# Side chain by side chain: a nanobody against a DUF4237 protein

A lone tyrosine supplied the only aromatic ring in the binding site, a patch of strands and loops rich in isoleucine, proline and threonine. The target was a DUF4237 domain-containing protein from Eubacteriales, possibly a single domain of it, and the binder was a nanobody. All structures and binding effects described here were computed, not measured.

Target sequence: MLGRLLSGKAIGTDELVVRDTKFLDADENIDWEKWAPNGGRVPGTIKENQTIPAGTIIDRYGSQWGKYTSPAGVPYEQRALPYIENPNAYHKYEVLKPIDNVTISEIAPAFEQVGAGIQYELPNNIKKLKELDYIKEIK

Starting nanobody: QLQLVESGGGLVQAGGSMRLSCAASRNFFDIYVGWHRQAPGKQRELVAKIFVAFTEYADSVKGRFTISRDNTKNTVYLQMNSLKVEDTAVYYCAAYEYAAKTTYWGQGTQVTVSS

This is the structural model for those sequences.
Amino acid sequence: MLGRLLSGKAIGTDELVVRDTKFLDADENIDWEKWAPNGGRVPGTIKENQTIPAGTIIDRYGSQWGKYTSPAGVPYEQRALPYIENPNAYHKYEVLKPIDNVTISEIAPAFEQVGAGIQYELPNNIKKLKELDYIKEIK
Amino acid sequence: QLQLVESGGGLVQAGGSMRLSCAASRNFFDIYVGWHRQAPGKQRELVAKIFVAFTEYADSVKGRFTISRDNTKNTVYLQMNSLKVEDTAVYYCAAYEYAAKTTYWGQGTQVTVSS
Repeated sequence: MLGRLLSGKAIGTDELVVRDTKFLDADENIDWEKWAPNGGRVPGTIKENQTIPAGTIIDRYGSQWGKYTSPAGVPYEQRALPYIENPNAYHKYEVLKPIDNVTISEIAPAFEQVGAGIQYELPNNIKKLKELDYIKEIK
Repeated sequence: QLQLVESGGGLVQAGGSMRLSCAASRNFFDIYVGWHRQAPGKQRELVAKIFVAFTEYADSVKGRFTISRDNTKNTVYLQMNSLKVEDTAVYYCAAYEYAAKTTYWGQGTQVTVSS
């Protein structure tokens, strides 16, 4: 059943809805290991211990409990996410002070999306980085 | 609006070295930045590009040219070593930004390599 995954925030409008139930495992969780192995990274493109400088604009489709972001404006299909694109789940952040220990890679094809975008794996989730004044949300 | 200003060009003897600079009006860490060149009567060609931690070079300059970035100065450099007469061209800095979906060009800087 398309959209079966998320039901609890019908009014909140930031719900992430899986595009196809084949992306789910038997427990109805996203089957990340099957569809996006190696954390979605393209082997050979992984750069660890990078620093994102202040003034950089990054974005994410997802909650503040995640740590995967991209350069702002990467096309949705290049992120290779399993969800129907939801503008209400889109968040943009300005980096206020340098963020160390970032892993940068190209995004592999996954979930029948082309990939080829760039992901920034932050050293902590968005909520924590906001609390520590590393980033602020912008419109 | 991203503004780019090239500098560092000039006259150099073959075998010499030169460094070009491309200063941006703001942080361009996650913006594709490239050096292109155009010799008289020829098409403009990509020389080198940098994006975050990834670099790429034209075959004709591999091993001789190095692109690098100083994020504290919002500046990208092209270090050109072992220069040849055929490297003579106007060198342009160009930047592509995902959010703007457009390419910004500098005005160009002349590099002349004499034998």

Each step was compared with the parent sequence, meaning the best design up to that point. Numbering runs sequentially along each chain and follows no antibody scheme.

## Step 1: F54N

Phe54, in the binder's CDR2, lay against target residues Thr45, Lys47 and Ile104 before it was replaced with asparagine. The prediction was that F54N, if tested, would come out behind the parent sequence.

The variant could not be placed reliably on the target, so its contacts were unknown. A small polar amide was probably a poor substitute for a ring that covered isoleucine and the hydrocarbon stem of lysine.

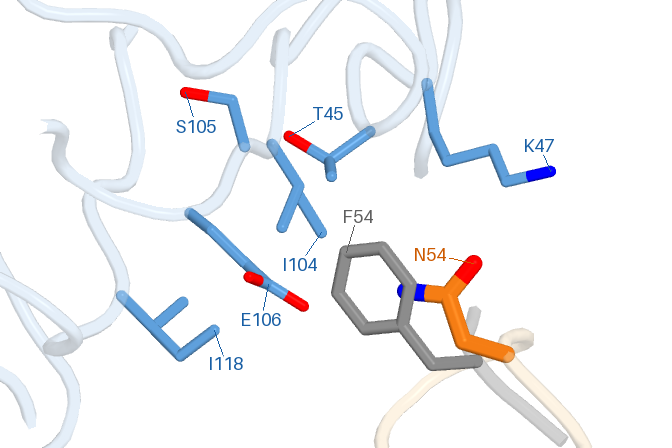
F54N laid onto the parent's pose, with the old side chain gray, the new one orange, and target residues including Thr45, Lys47 and Ile104 blue. Dashes in these pictures mark polar contacts in a single prediction; the text counts only contacts that most of the models share.

## Step 2: D30N

Asp30 in CDR1 rested on the target's Pro71. With D30N, the predicted affinity rose sharply, and this variant became the parent sequence.

Asn30 kept that contact and formed hydrogen bonds to the target's Tyr120 and the backbone of its Ile57. Elsewhere, binder Phe29 reached target Thr56, and binder Ala99 made a backbone-to-backbone hydrogen bond with target Ala72. Asparagine is about the size of aspartate but can donate a hydrogen bond, which likely let it pair with a backbone carbonyl that a carboxylate could not satisfy.

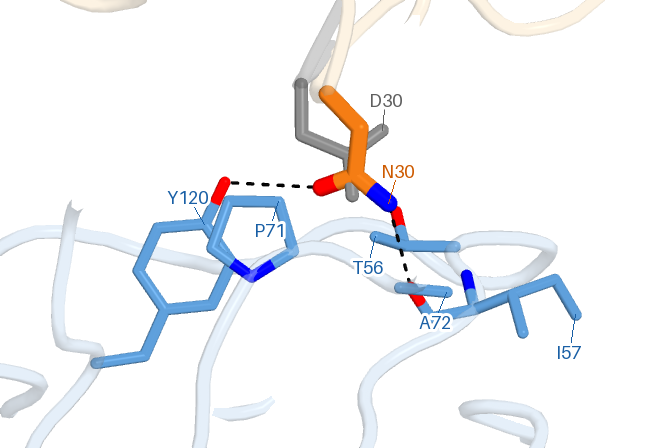
D30N beside target residues Ile57, Pro71, Ala72 and Tyr120.

## Step 3: F29I

In CDR1, Phe29 sat among the target's Ile52, Pro53, Thr56, Ile104 and Tyr120. Replacing it with isoleucine made the modelled binding much weaker.

Ile29 retained only Pro53 and Thr56 from that group, although binder Phe54 picked up target Ser105. Being hydrophobic was apparently not enough here, as the position seemed to need the reach and flat face of a ring.

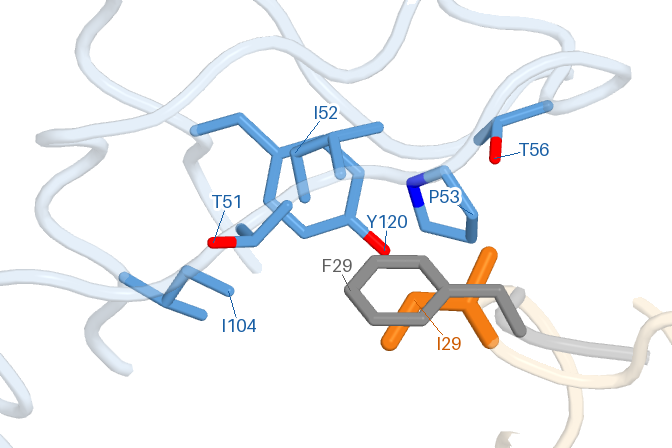
F29I with target residues Ile52, Pro53, Thr56, Ile104 and Tyr120.

## Step 4: V52F

Val52 in CDR2 touched the target's Ile104. The V52F mutant was expected to bind far less avidly than the parent sequence.

Phe52 still met Ile104 and extended to the target's Lys47 and Gln50, so lost contacts did not explain the drop. The ring may have been too bulky to sit comfortably in a space suited to valine.

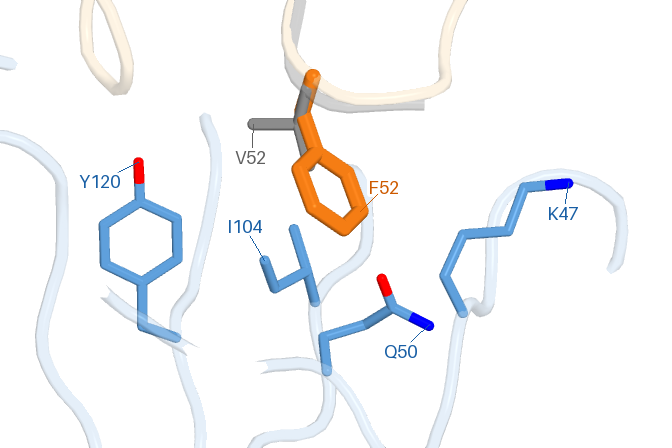
V52F near target residues Lys47, Gln50, Ile104 and Tyr120.

## Step 5: F51I

This replacement put isoleucine in place of CDR2's Phe51, which leaned on the target's Ile118. In the computed ranking, F51I underperformed the parent sequence.

Ile51 kept the same partner, while binder Val52 gained target Tyr120 and binder Phe54 gained target Ser105 and Glu106. These contacts offered no clear reason for the decline.

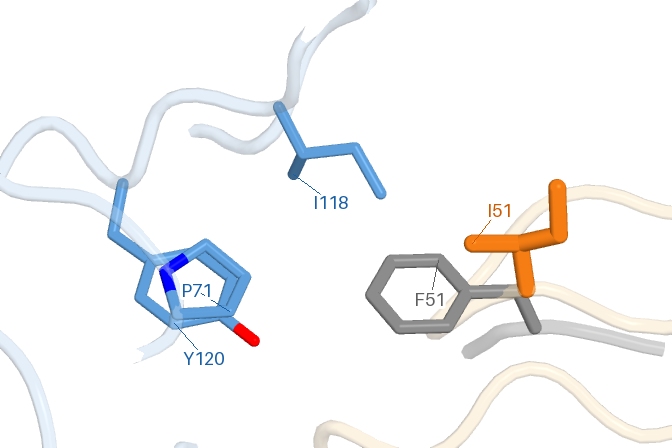
F51I with target residues Pro71, Ile118 and Tyr120.

## Step 6: N30T/F51V/Y98F

Binder Asn30 bonded to the target's Ile57 and Tyr120, binder Phe51 met target Ile118, and Tyr98 in CDR3 lay along the target loop containing Pro71, Gly73, Val74 and Pro75. Under N30T/F51V/Y98F, predicted affinity moved steeply downward.

No dependable binding pose emerged. Losing the amide at position 30 was a plausible contributor, but its effect could not be separated from those of the other replacements.

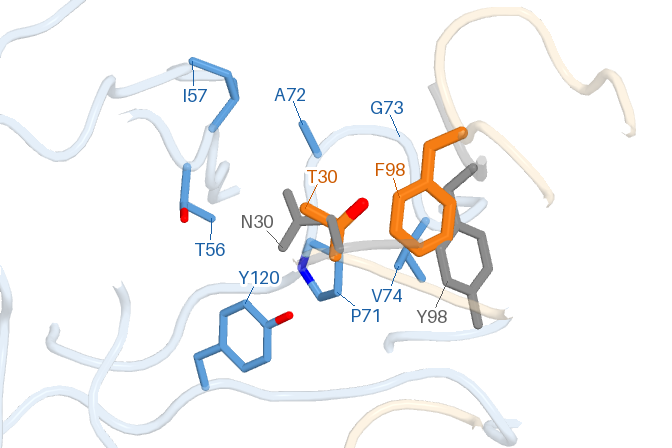
Y98F and N30T laid onto the parent's pose, near target residues Ile57, Pro71, Val74 and Tyr120.

## Step 7: Y98N

Here the binder's Tyr98, which covered target Pro71, Gly73, Val74 and Pro75, was changed alone. In a test, Y98N would be expected to finish behind the parent sequence.

Asn98 reached only Gly73 and Val74, and the backbone bond between binder Ala99 and target Ala72 disappeared, though binder Phe54 gained target Ser105. Aromatic rings stack well on prolines, and the tyrosine may also have held CDR3 in position for that backbone pairing.

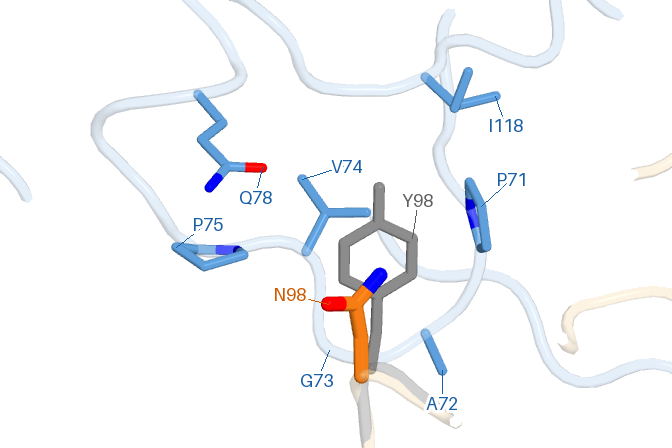
Y98N alongside the target loop from Pro71 to Pro75.

## Step 8: N27V/F29V/F51T

Asn27 in CDR1 hydrogen-bonded to the backbone of target Ala54. Binder Phe29 occupied the patch around target Ile52, Pro53 and Tyr120, and binder Phe51 touched target Ile118. Together, N27V/F29V/F51T made predicted binding far weaker.

The modelled pose was too uncertain to interpret. Valine has no side-chain group for hydrogen bonding and is even smaller than the isoleucine already tried at position 29, so several losses may have added up.

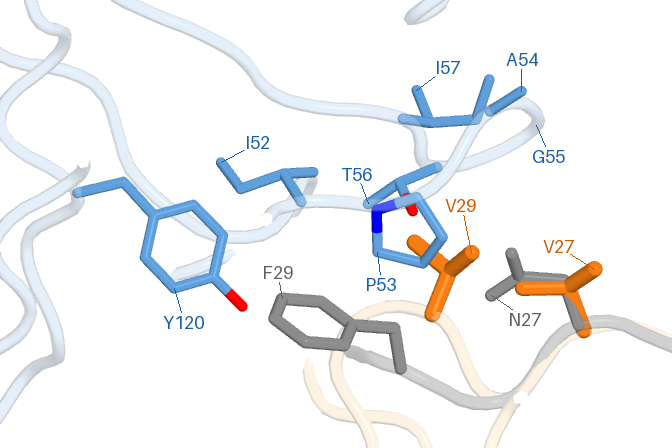
F29V and N27V laid onto the parent's pose, with target residues Ile52, Pro53, Ala54, Thr56 and Tyr120.

## Step 9: I31F/F51V/A53V

Ile31 in CDR1 had no lasting contact with the target, while in CDR2, Phe51 met target Ile118 and Ala53 met target Lys47. The I31F/F51V/A53V mutant was predicted to bind more avidly than the parent sequence, and all three replacements were carried forward.

Phe31 also lacked a steady partner, and Val51 only grazed Ile118, but Val53 added target Ile104. Binder Val52 gained target Ile118 and Tyr120, binder Phe54 gained target Ser105, and binder Phe29 lost target Thr56. CDR2 may have settled more closely onto the hydrophobic strands, although no single replacement could be credited.

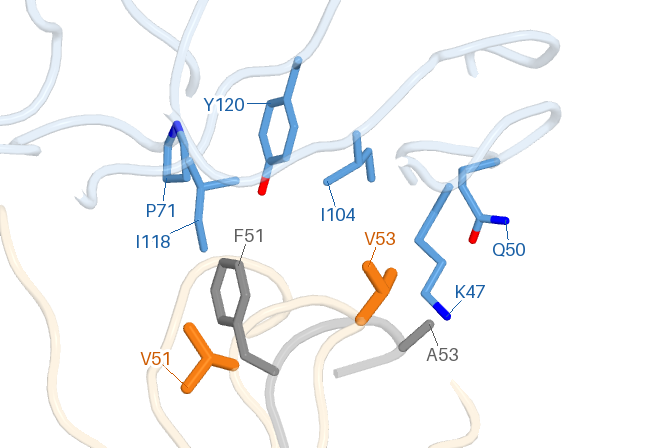
A53V and F51V among target residues Lys47, Ile104, Ile118 and Tyr120.

## Step 10: V53M

The binder's new Val53, in contact with target Lys47 and Ile104, was exchanged for methionine. By the computed ranking, V53M fell short of the parent sequence.

Met53 held both partners and added target Gln50. The contacts left the result unexplained, though a long, flexible chain may have cost more to fix in place than compact valine.

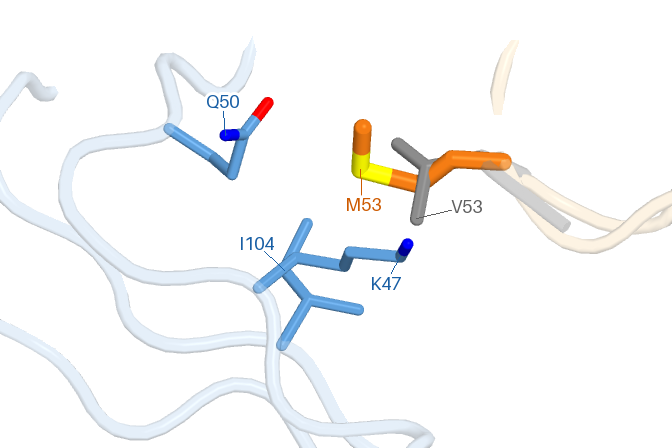
V53M with target residues Lys47, Gln50 and Ile104.

## Step 11: N27S/F54K/Y98M

Binder Asn27 hydrogen-bonded to target Ala54 and Thr56, and binder Phe54 spread across target Thr45, Lys47, Ile104, Ser105, Glu106 and Ile118. Binder Tyr98 lined the target's Gly73 to Pro75 and bonded to its Gln78. Under N27S/F54K/Y98M, the modelled affinity dropped a long way.

Ser27 merely brushed the target, Lys54 traded broad packing for a salt bridge to Glu106, and Met98 touched Pro71, Gly73 and Val74 without the hydrogen bond. Binder Val52 also lost target Tyr120, and the framework's Asn71 lost target Pro53. The new charge pair apparently could not repay these combined losses.

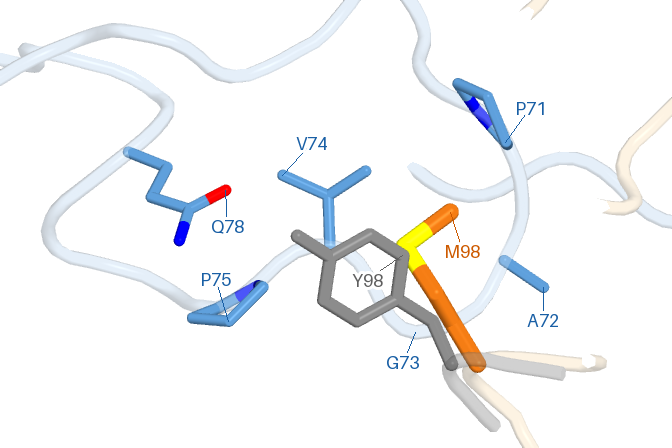
Y98M beside target residues Pro71 to Pro75 and Gln78.

## Step 12: N30S

Binder Asn30 still touched target Pro71 and bonded to Tyr120 and the Ile57 backbone. If tested, N30S would be predicted to trail the parent sequence.

Ser30 kept Pro71 and Tyr120 but lost the backbone bond. Meanwhile, binder Asn27 packed against target Thr56, and binder Tyr98 left target Pro75. Serine can donate a hydrogen bond, but it was probably too short to bridge both polar partners.

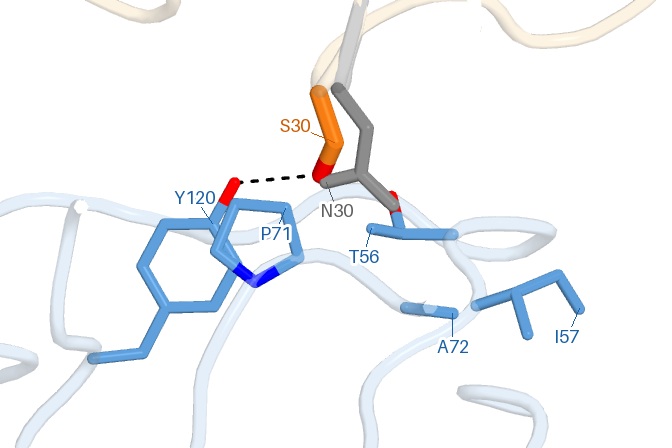
N30S with target residues Ile57, Pro71 and Tyr120.

## Step 13: Y32V

Tyr32 in CDR1 made no persistent contact with the target. With Y32V, the computed affinity rose, and the variant became the parent sequence.

Val32 did not engage the target either. Binder Val51 now rested on target Ile118, while binder Tyr98 lost target Pro75. The benefit was presumably indirect, perhaps because a smaller side chain let the neighbouring loops settle.

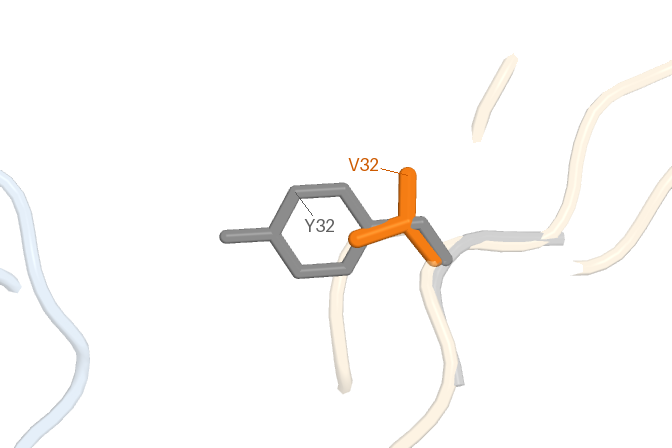
Y32V, with no target residue close enough to be drawn.

## Step 14: N30D

This replacement restored the starting aspartate at binder Asn30, whose target partners remained Ile57, Pro71 and Tyr120. N30D made the predicted binding weaker.

Asp30 kept the Pro71 contact and the Tyr120 hydrogen bond, but not the bond to the Ile57 backbone. Serine had lost the same interaction, which suggested that it was what set asparagine apart.

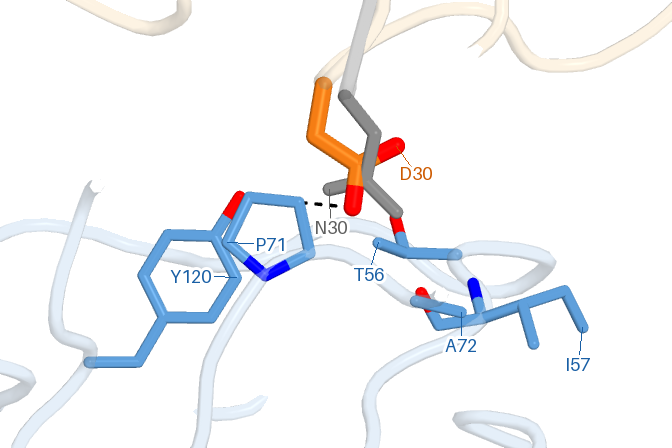
N30D near target residues Ile57, Pro71 and Tyr120.

## Step 15: F29Q

Binder Phe29 nestled against the target's Ile52, Pro53 and Tyr120. The F29Q mutant was expected to bind much less avidly than the parent sequence.

Gln29 touched only Pro53. Polar glutamine and hydrophobic isoleucine had both given up Ile52 and Tyr120, pointing to the ring's size and shape as the likely requirement.

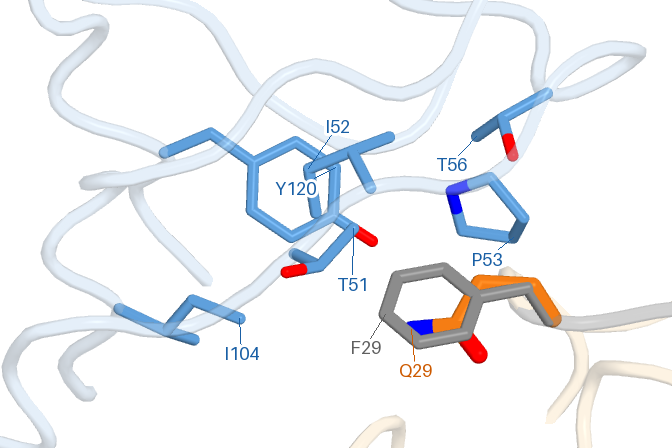
F29Q with target residues Ile52, Pro53 and Tyr120.

## The best design: D30N/I31F/Y32V/F51V/A53V

The variant from step 13 ranked highest. It was predicted to bind far better than the starting nanobody, and its interface was modelled with confidence.

Final sequence: QLQLVESGGGLVQAGGSMRLSCAASRNFFNFVVGWHRQAPGKQRELVAKIVVVFTEYADSVKGRFTISRDNTKNTVYLQMNSLKVEDTAVYYCAAYEYAAKTTYWGQGTQVTVSS

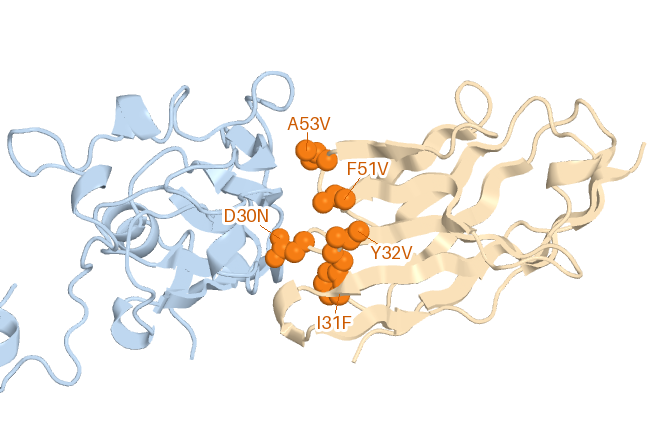
The whole final complex, with the target pale blue, the binder pale orange, and side chains that differ from the start as orange spheres.

## What this target wants from a binder

In CDR1, the predictions favored phenylalanine at position 29 against the target's Ile52, Pro53 and Tyr120, and asparagine at 30 to bridge Tyr120 and the Ile57 backbone. Binder Asn27 added hydrogen bonds, though it was never changed alone.

In CDR2, they favored compact valines at 51 to 53 over the target's Ile104 and Ile118, followed by a broad ring at 54. Val51 and Val53 were supported only as a set with Phe31. Away from direct contact, valine was preferred to tyrosine at 32. In CDR3, Tyr98 suited the target's proline-containing loop, next to a backbone bond from binder Ala99.

The predictions argued against removing the rings at binder positions 29, 54 and 98, against aspartate or serine at 30, and against phenylalanine at 52 or methionine at 53. Those last two touched more of the target and still ranked lower, so fit appeared to matter more than reach.